The target is a DUF4440 domain-containing protein from Deinococcus.

Target sequence: MSADPAASDLDAVLALDDAWNAAYHHRDPERLAELVAEDWLGFFPDGQVVFREGLLEGMRHTPPLALMFERHAVRVYGKTAITRGTLYADGTRLQSFLRVYAKRDGRWRAVCAQVVP

Starting nanobody (VHH): QVQLVESGGGLVQAGGSLRLSCAASGRTLDKFIVGWFRQAPGKEREIVGAIFWSGGSTYYADSVRGRVTISRDYAQNTVYLQMNSLKPEDTAVYYCAARELYLWMNLGDVSADWYWGQGTQVTVSS

In silico complex, binder last:
């Protein structure tokens, strides 16, 4: 099975989800900037909304945490995809989350995240 | 739900040292990040540094790098800001602040839903 579009999209989304995690492991906002769309939005339990620039700037202000990510699900819905996961910082469960990806002009990028306590 | 009380501010000569304390009460800080912020006259409030309570990992702003240390005492439920080699431009009201830590937030955003202390004045004379 070569060049199956659905399998290719799944692989691309999984690679992006892993690359996001890697950008945080390396504290690399330029790496993260390549993965997130210009219109990216983050939603938080306290009602805060964070935009792409705030996400990138915020990485520089976060302490160097020992992060562990667990992926629980991935679903591809045409040109939209979601992943669900949980993350731990320094051995403490910090949050669960949903991340949303969109394919635009043949390229997948992150467009949204919802943080879940 | 979280109350924060800063102490330790005062007048100090340039080149001197000062330790600020932030005593927390109301709930456990297990998932909290505790930040120190400052506001100089006529300027915006800015982050100085932060500590993740559970893990003890710290962040320091470039303007104070190498001159400050943030630490915590579990028994006293207290966070400290040790400041060394103080300069007149460090003169400010210093605030302790805390919130639950979530990855992907912007900790430098002072408009976020922080629990704030009352502030303590630090004056560095030349």
């Amino acid at each position: 099975m070569s060049a199956d579009p659905a399998a290719s999209d799944l692989d691309a989304v999984l690679a992006l989800d892993d690359a996001w995690n890697a950008a945080y492991h390396h504290r690399d906002p330029e790496r993260l900037a390549e993965l997130v769309a210009e219109d990216w939005l983050g939603f938080f339990p306290d009602g805060q909304v964070v935009f792409r620039e705030g996400l990138l700037e915020g990485m520089r202000h976060t302490p160097p945490l020992a992060l562990m990510f667990e992926r629980h699900a991935v679903r591809v819905y045409g040109k939209t995809a979601i992943t669900r996961g949980t993350l731990y910082a320094d051995g403490t469960r910090l949050q669960s989350f949903l991340r949303v990806y969109a394919k635009r002009d043949g390229r997948w990028r992150a467009v949204c995240a919802q943080v879940v306590p | 739900q979280v109350q924060l009380v800063e102490s330790g501010g005062g007048l100090v000569q340039a080149g001197g040292s000062l330790r600020l304390s932030c005593a927390a009460s109301g709930r456990t800080l297990d998932k909290f990040i505790v930040g120190w912020f400052r506001q100089a006259p006529g300027k915006e409030r800015e982050i100085v540094g932060a500590i993740f309570w559970s893990g003890g990992s710290t962040y320091y702003a470039d303007s104070v790098r190498g001159r400050v240390t943030i630490s915590r005492d579990y028994a006293q439920n207290t966070v400290y800001l040790q400041m060394n080699s103080l300069k007149p431009e460090d003169t400010a009201v210093y605030y302790c602040a805390a919130r639950e830590l979530y990855l992907w937030m912007n900790l430098g955003d002072v408009s976020a839903d922080w629990y704030w202390g009352q502030g303590t004045q630090v004056t560095v004379s030349s």

Residues are numbered sequentially along each chain, not by an antibody scheme. Every effect on binding described here rests on a calculation over a modelled structure, and nothing is measured.

The site combines target helices, strands and loops. The binder's CDR3 lies against a largely hydrophobic surface that includes target Trp20, Tyr24, Phe44, Leu87 and Val115, with Asp46 and Gln48 alongside. CDR2 meets the target loops around Pro63, Leu65 and Asp90. Each candidate is made from the incumbent, the best design so far.

## Candidate 1: position 111

The replacement is serine 111 to glycine, at a CDR3 position with no persistent target contact. Predicted binding is essentially unchanged, and the starting design remains the incumbent. Glycine makes no lasting contact either, which probably explains the indifference.

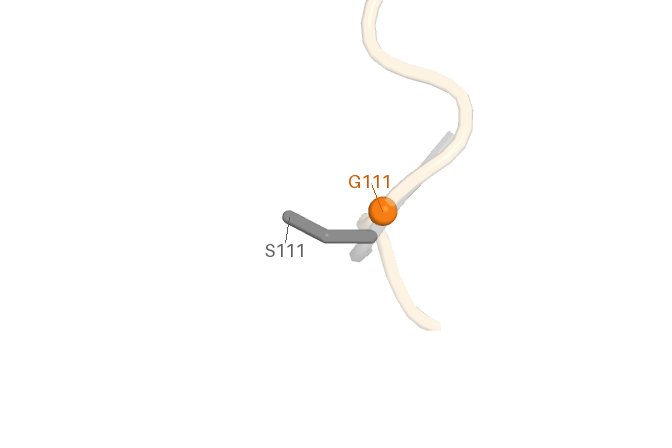
Serine 111 to glycine, with the old side chain in gray and the new residue in orange; target residues, blue in close-ups, are too distant to appear here. Each close-up shows one of several predicted models, with close polar atoms joined by dashes; the text counts only contacts that most of the models share.

## Candidate 2: positions 57 and 101

This candidate pairs serine 57 to threonine in CDR2 with leucine 101 to glycine in CDR3. The serine hydrogen-bonds to target Asp90, and the leucine rests against target Leu94.

The calculation strongly disfavors the pair, and neither is kept. No reliable pose emerges. Glycine may cost hydrophobic contact and loosen the loop, but threonine could also contribute.

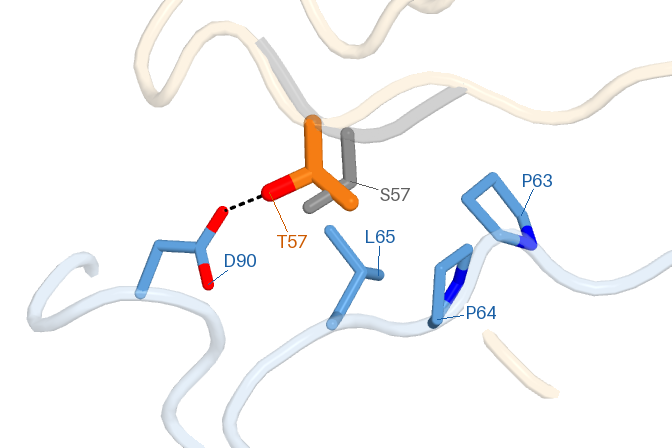
Serine 57 to threonine, with target Pro63, Pro64, Leu65 and Asp90.

## Candidate 3: positions 52 and 55

Both replacements are in CDR2: phenylalanine 52 to isoleucine and glycine 55 to isoleucine. The ring contacts target Leu65, Ala89, Asp90 and Leu94, while the glycine only grazes Asp90.

Predicted binding is much weaker, so the incumbent stands. The binder cannot be placed with confidence. Losing the broad ring and crowding target Asp90 with a branched hydrophobe are both plausible causes.

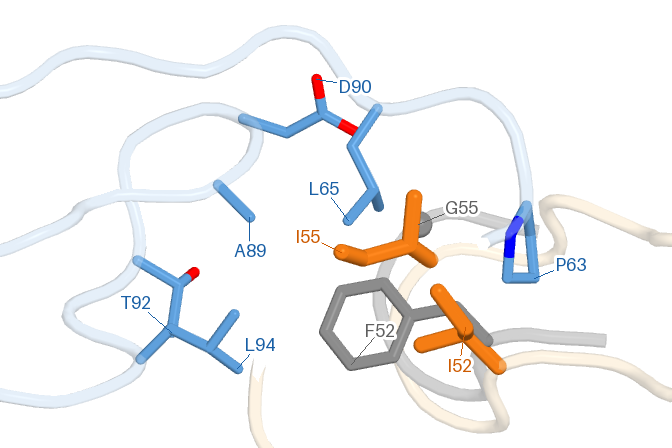
Phenylalanine 52 and glycine 55 to isoleucine, near target Leu65, Ala89, Asp90 and Leu94.

## Candidate 4: positions 52 and 103

Phenylalanine 52 to serine takes away the same ring, this time alongside leucine 103 to tyrosine in CDR3. The leucine sits among target Tyr24, Leu67, Phe69 and Leu87, and its backbone hydrogen-bonds to target Gln95.

By the score, this candidate is far inferior and is dropped. With no dependable pose, the cause is uncertain: serine probably covers little hydrophobic surface, and tyrosine may be too large or polar for the leucine's pocket.

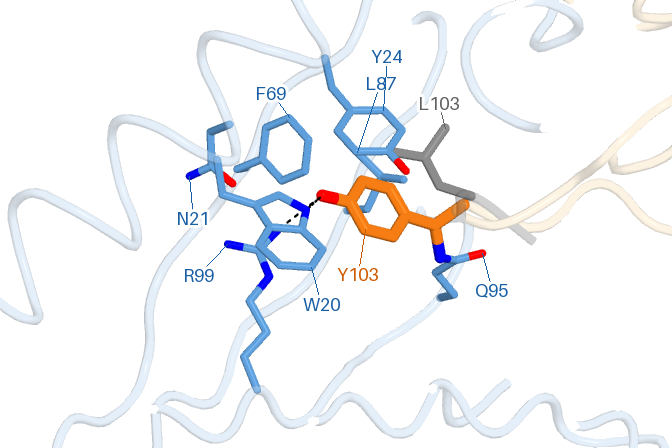
Leucine 103 to tyrosine, with target Trp20, Tyr24, Phe69, Leu87 and Gln95.

## Candidate 5: positions 52 and 112

Phenylalanine 52 to asparagine comes with alanine 112 to histidine. The ring spans the target patch from Leu65 to Leu94, and the CDR3 alanine brushes target Gln48.

Predicted binding is weaker, and the incumbent stays. Binder Asn52 retains only target Leu65, while binder His112 lies against target Gln48 and hydrogen-bonds to it. Elsewhere, binder Tyr102 gains target Pro117 and binder Leu103 loses target Phe69. The lost ring contacts likely outweigh the added bond.

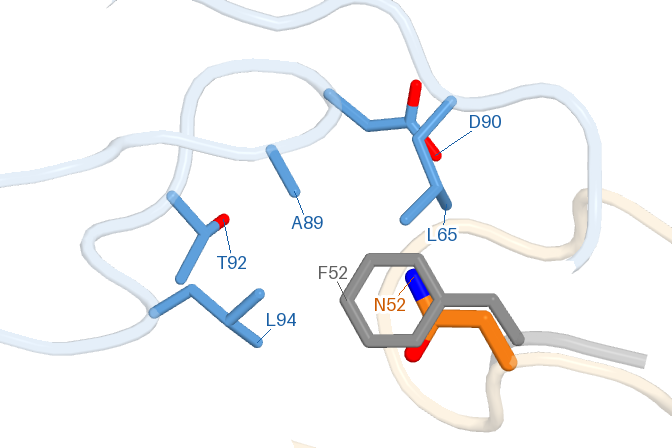
Phenylalanine 52 to asparagine, with target Leu65, Ala89, Asp90 and Leu94.

## Candidate 6: position 101

The sole replacement is leucine 101 to phenylalanine, where the leucine touches target Leu94. The calculation favors it, making this the new incumbent.

The ring keeps target Leu94 and also reaches Leu65, and binder Tyr102 picks up target Pro117. A larger nonpolar side chain seems to suit this spot by bridging the two target leucines.

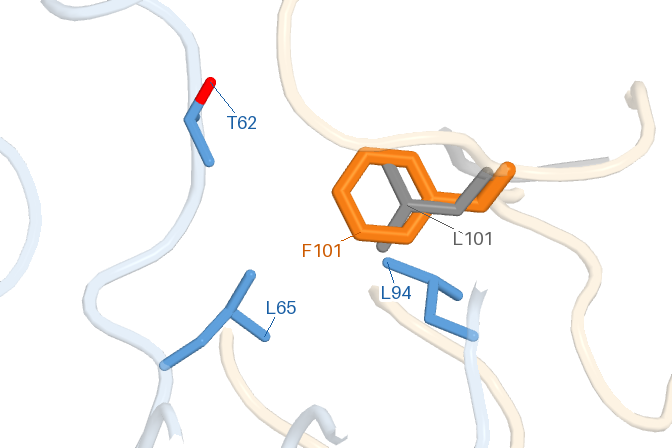
Leucine 101 to phenylalanine, with target Thr62, Leu65 and Leu94.

## Candidate 7: positions 58 and 103

Threonine 58 to histidine is combined with leucine 103 to glycine. The CDR2 threonine skims target Pro63 and Pro64, whereas the leucine occupies the pocket beside target Tyr24.

The pair is heavily disfavored by the calculation and is discarded. Histidine merely grazes target Pro64, and glycine has only faint contacts, without the backbone bond to target Gln95. Among other shifts, binder Tyr59 loses target Arg60 and His61. Emptying the pocket is the likelier cause, though it is not isolated.

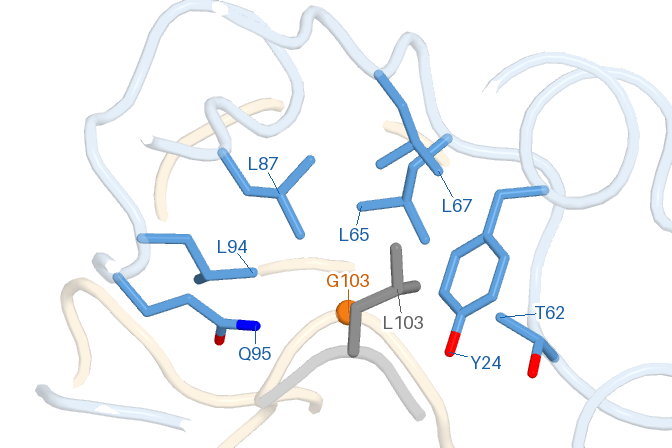
Leucine 103 to glycine, with target Tyr24, Leu67, Leu87 and Gln95.

## Candidate 8: positions 108 and 113

CDR3 receives glycine 108 to alanine and aspartate 113 to asparagine. The glycine backbone hydrogen-bonds to target His61, and the aspartate lies near target Asp46, another negative charge.

Predicted binding is stronger, and both replacements join the incumbent. Alanine rests on target His61, although binder Asn106 loses its bond to that residue. Binder Asn113 hydrogen-bonds to both the side chain and backbone of target Asp46. Trading repulsion for hydrogen bonds plausibly helps, but alanine may share the credit.

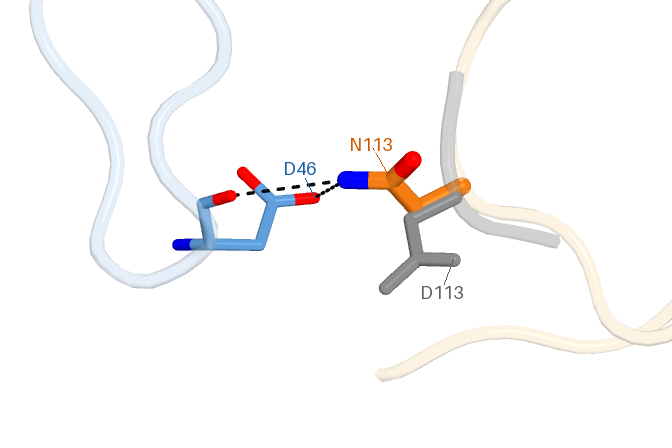
Aspartate 113 to asparagine, beside target Asp46.

## Candidate 9: positions 102 and 108

The CDR3 replacements are tyrosine 102 to tryptophan and alanine 108 to proline. The tyrosine contacts target Phe44, Pro45, Gln95 and Val115, and the alanine meets target His61.

By the score the candidate is about level with the incumbent, which is retained. Tryptophan covers the same residues plus target Pro117, and proline stays on His61. Gains and losses elsewhere may cancel: binder Trp104 adds target Phe44 and Leu87, for example, while binder Asp109 loses its bond to target Gln48.

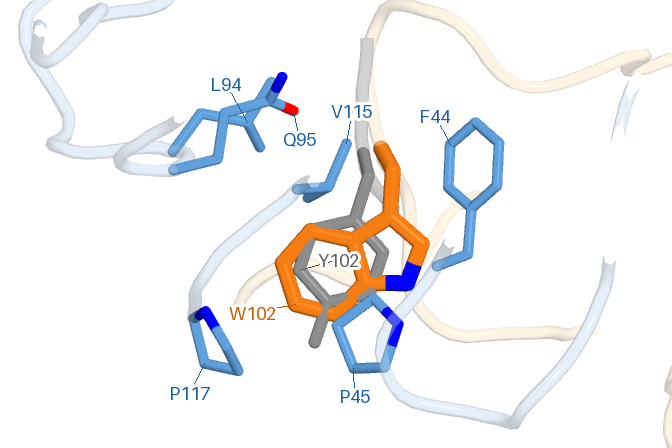
Tyrosine 102 to tryptophan, with target Phe44, Pro45, Val115 and Pro117.

## Candidate 10: positions 55 and 101

Glycine 55 to alanine accompanies phenylalanine 101 to tyrosine. The glycine is just within reach of target Asp90, and the ring lies across target Leu65 and Leu94.

Much weaker predicted binding rules the pair out. Tyrosine keeps both leucines and alanine touches Asp90, while binder Phe52 loses target Ala89 and Asp90. These contacts do not readily explain so large a drop. A hydroxyl in nonpolar surroundings may be costly, or the added methyl may disturb CDR2.

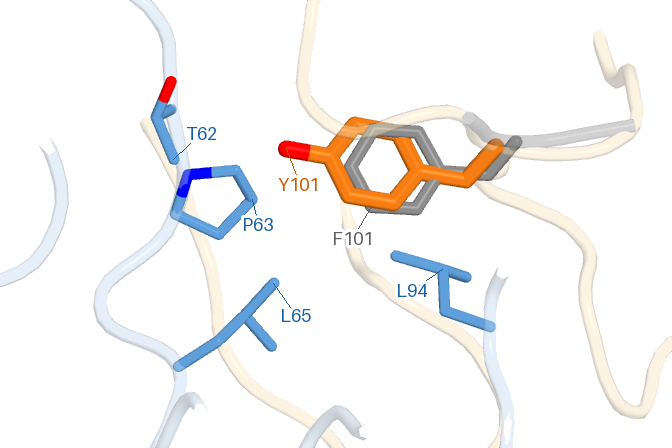
Phenylalanine 101 to tyrosine, with target Thr62, Pro63, Leu65 and Leu94.

## Candidate 11: position 103

Leucine 103 to phenylalanine is tried alone, in the pocket formed by target Tyr24, Leu67, Phe69 and Leu87. The result is far inferior by the score, and leucine stays.

Phenylalanine preserves the backbone bond to target Gln95 but exchanges target Phe69 for Thr62 and Leu65. Binder Phe52 also loses target Asp90. Together with the tyrosine and glycine candidates, this suggests that the pocket selects for leucine's size and shape, beyond simple hydrophobicity.

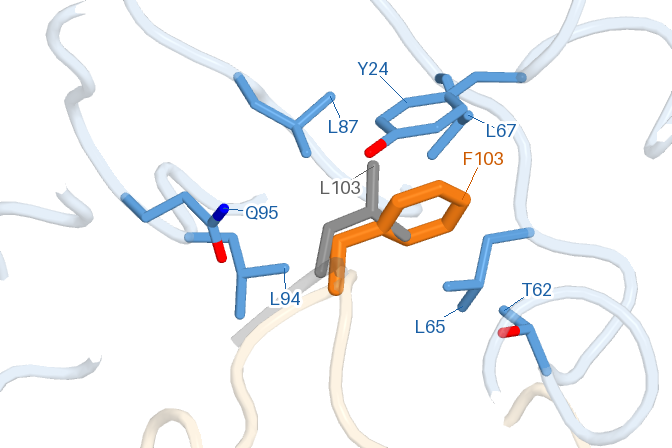
Leucine 103 to phenylalanine, with target Tyr24, Thr62, Leu65, Leu67 and Leu87.

## Candidate 12: positions 99 and 102

Here arginine 99 to isoleucine joins tyrosine 102 to tryptophan in CDR3. The arginine forms a salt bridge with target Asp46 and a hydrogen bond with target Gln48. The tyrosine lies on the patch around target Phe44.

The calculation disfavors this by a wide margin, leaving the incumbent in place. It yields no trustworthy pose. Since tryptophan is tolerated in candidate 9, suspicion falls on isoleucine, which cannot make the arginine's polar interactions.

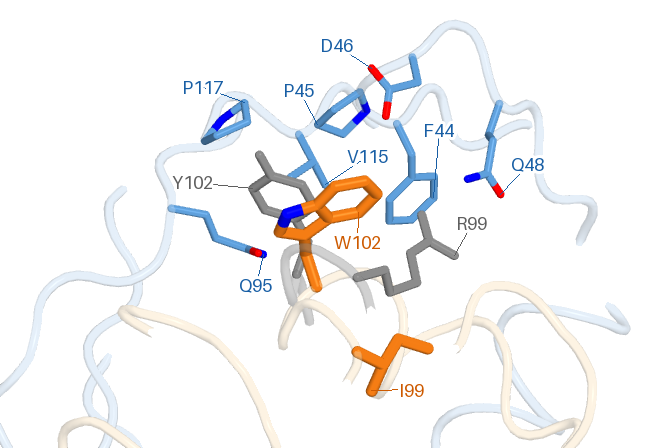
Arginine 99 to isoleucine and tyrosine 102 to tryptophan, with target Phe44, Asp46, Gln48 and Val115.

## Candidate 13: positions 55 and 100

Glycine 55 to serine is paired with glutamate 100 to arginine. The glycine lightly touches target Asp90, and the CDR3 glutamate has no consistent target partner.

The pair is superior by the score and becomes part of the incumbent. Serine hydrogen-bonds to target Asp90, and arginine to the backbone of target Leu94. Either bond could account for the gain; unlike alanine or isoleucine, serine offers the carboxylate a donor. Binder Phe52 loses target Ala89 and Asp90 here too, so that loss alone is unlikely to explain candidate 10.

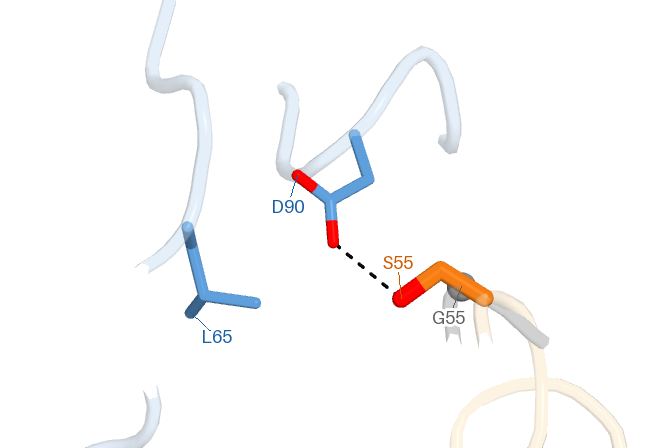
Glycine 55 to serine, with target Leu65 and Asp90.

## Candidate 14: position 106

The replacement is asparagine 106 to isoleucine in CDR3. The asparagine lies against target Glu57 and Gly58 in a helix and hydrogen-bonds to Glu57.

Predicted binding is weaker, so asparagine is kept. Isoleucine contacts target Val50 and Gly54 instead, binder Leu107 and Ala108 both lose target His61, and the contacts of binder Trp104 shift. The asparagine's polar bond probably helps hold this stretch against the helix.

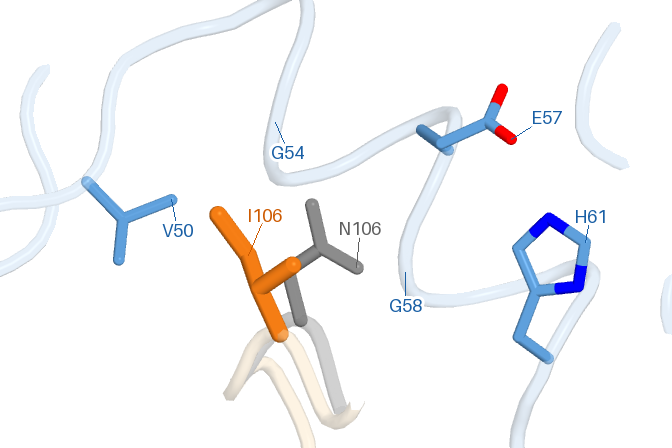
Asparagine 106 to isoleucine, with target Val50, Gly54, Glu57, Gly58 and His61.

## Candidate 15: positions 102 and 106

Tyrosine 102 to leucine comes with asparagine 106 to histidine. The tyrosine touches target Phe44, Pro45, Gln95, Val115 and Pro117, and the asparagine bonds to target Glu57.

This candidate is disfavored by the calculation and is not adopted. Leucine loses target Gln95, while histidine touches target Gly54 and Glu57 without the hydrogen bond. Target Asp46 also loses its salt bridge to binder Arg99 and its backbone bond to binder Asn113. The thinner polar network is a likely cause, and either replacement could be responsible.

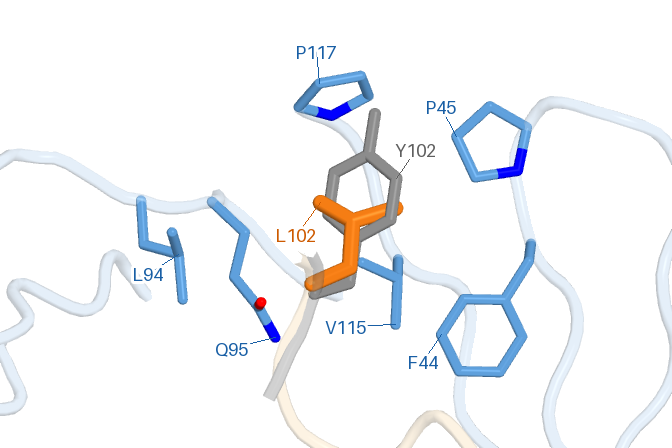
Tyrosine 102 to leucine, with target Phe44, Pro45, Gln95, Val115 and Pro117.

## The resulting design

Candidate 13 is the overall best, with much stronger predicted binding than the start. It carries glycine 55 to serine, glutamate 100 to arginine, leucine 101 to phenylalanine, glycine 108 to alanine and aspartate 113 to asparagine.

Final sequence: QVQLVESGGGLVQAGGSLRLSCAASGRTLDKFIVGWFRQAPGKEREIVGAIFWSSGSTYYADSVRGRVTISRDYAQNTVYLQMNSLKPEDTAVYYCAARRFYLWMNLADVSANWYWGQGTQVTVSS

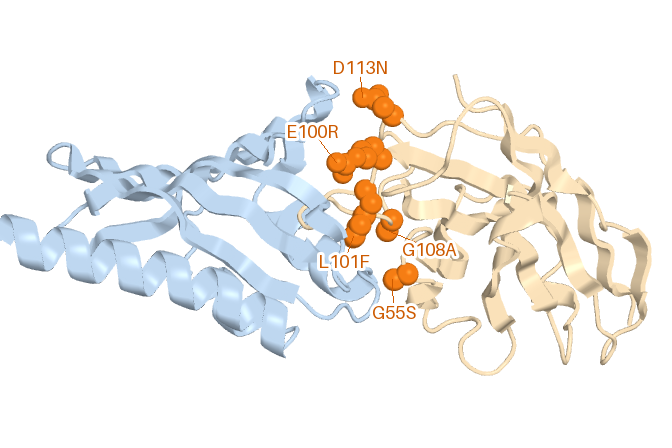
The whole final complex, with the target pale blue, the binder pale orange and side chains that differ from the start as orange spheres.

## What the target wants

The predictions favor a hydrophobic binder core: phenylalanines at 52 and 101 over target Leu65 and Leu94, an aromatic ring at 102, and leucine at 103. Binder Trp104 makes extensive contacts but is never varied.

Around that core, they favor polar partners for the target's acids: binder Arg99 and Asn113 for Asp46, binder Ser55 and Ser57 for Asp90, and binder Asn106 for Glu57. Binder Ala108 and Asn113 are supported only as a pair, as are Ser55 and Arg100.

The calculation argues against enlarging or emptying position 103 and against losing the hydrogen bond at 106. On the less certain evidence of paired replacements, it also disfavors removing the ring at 52 or the charge at 99, placing nonpolar side chains at 55, and using glycine or tyrosine at 101.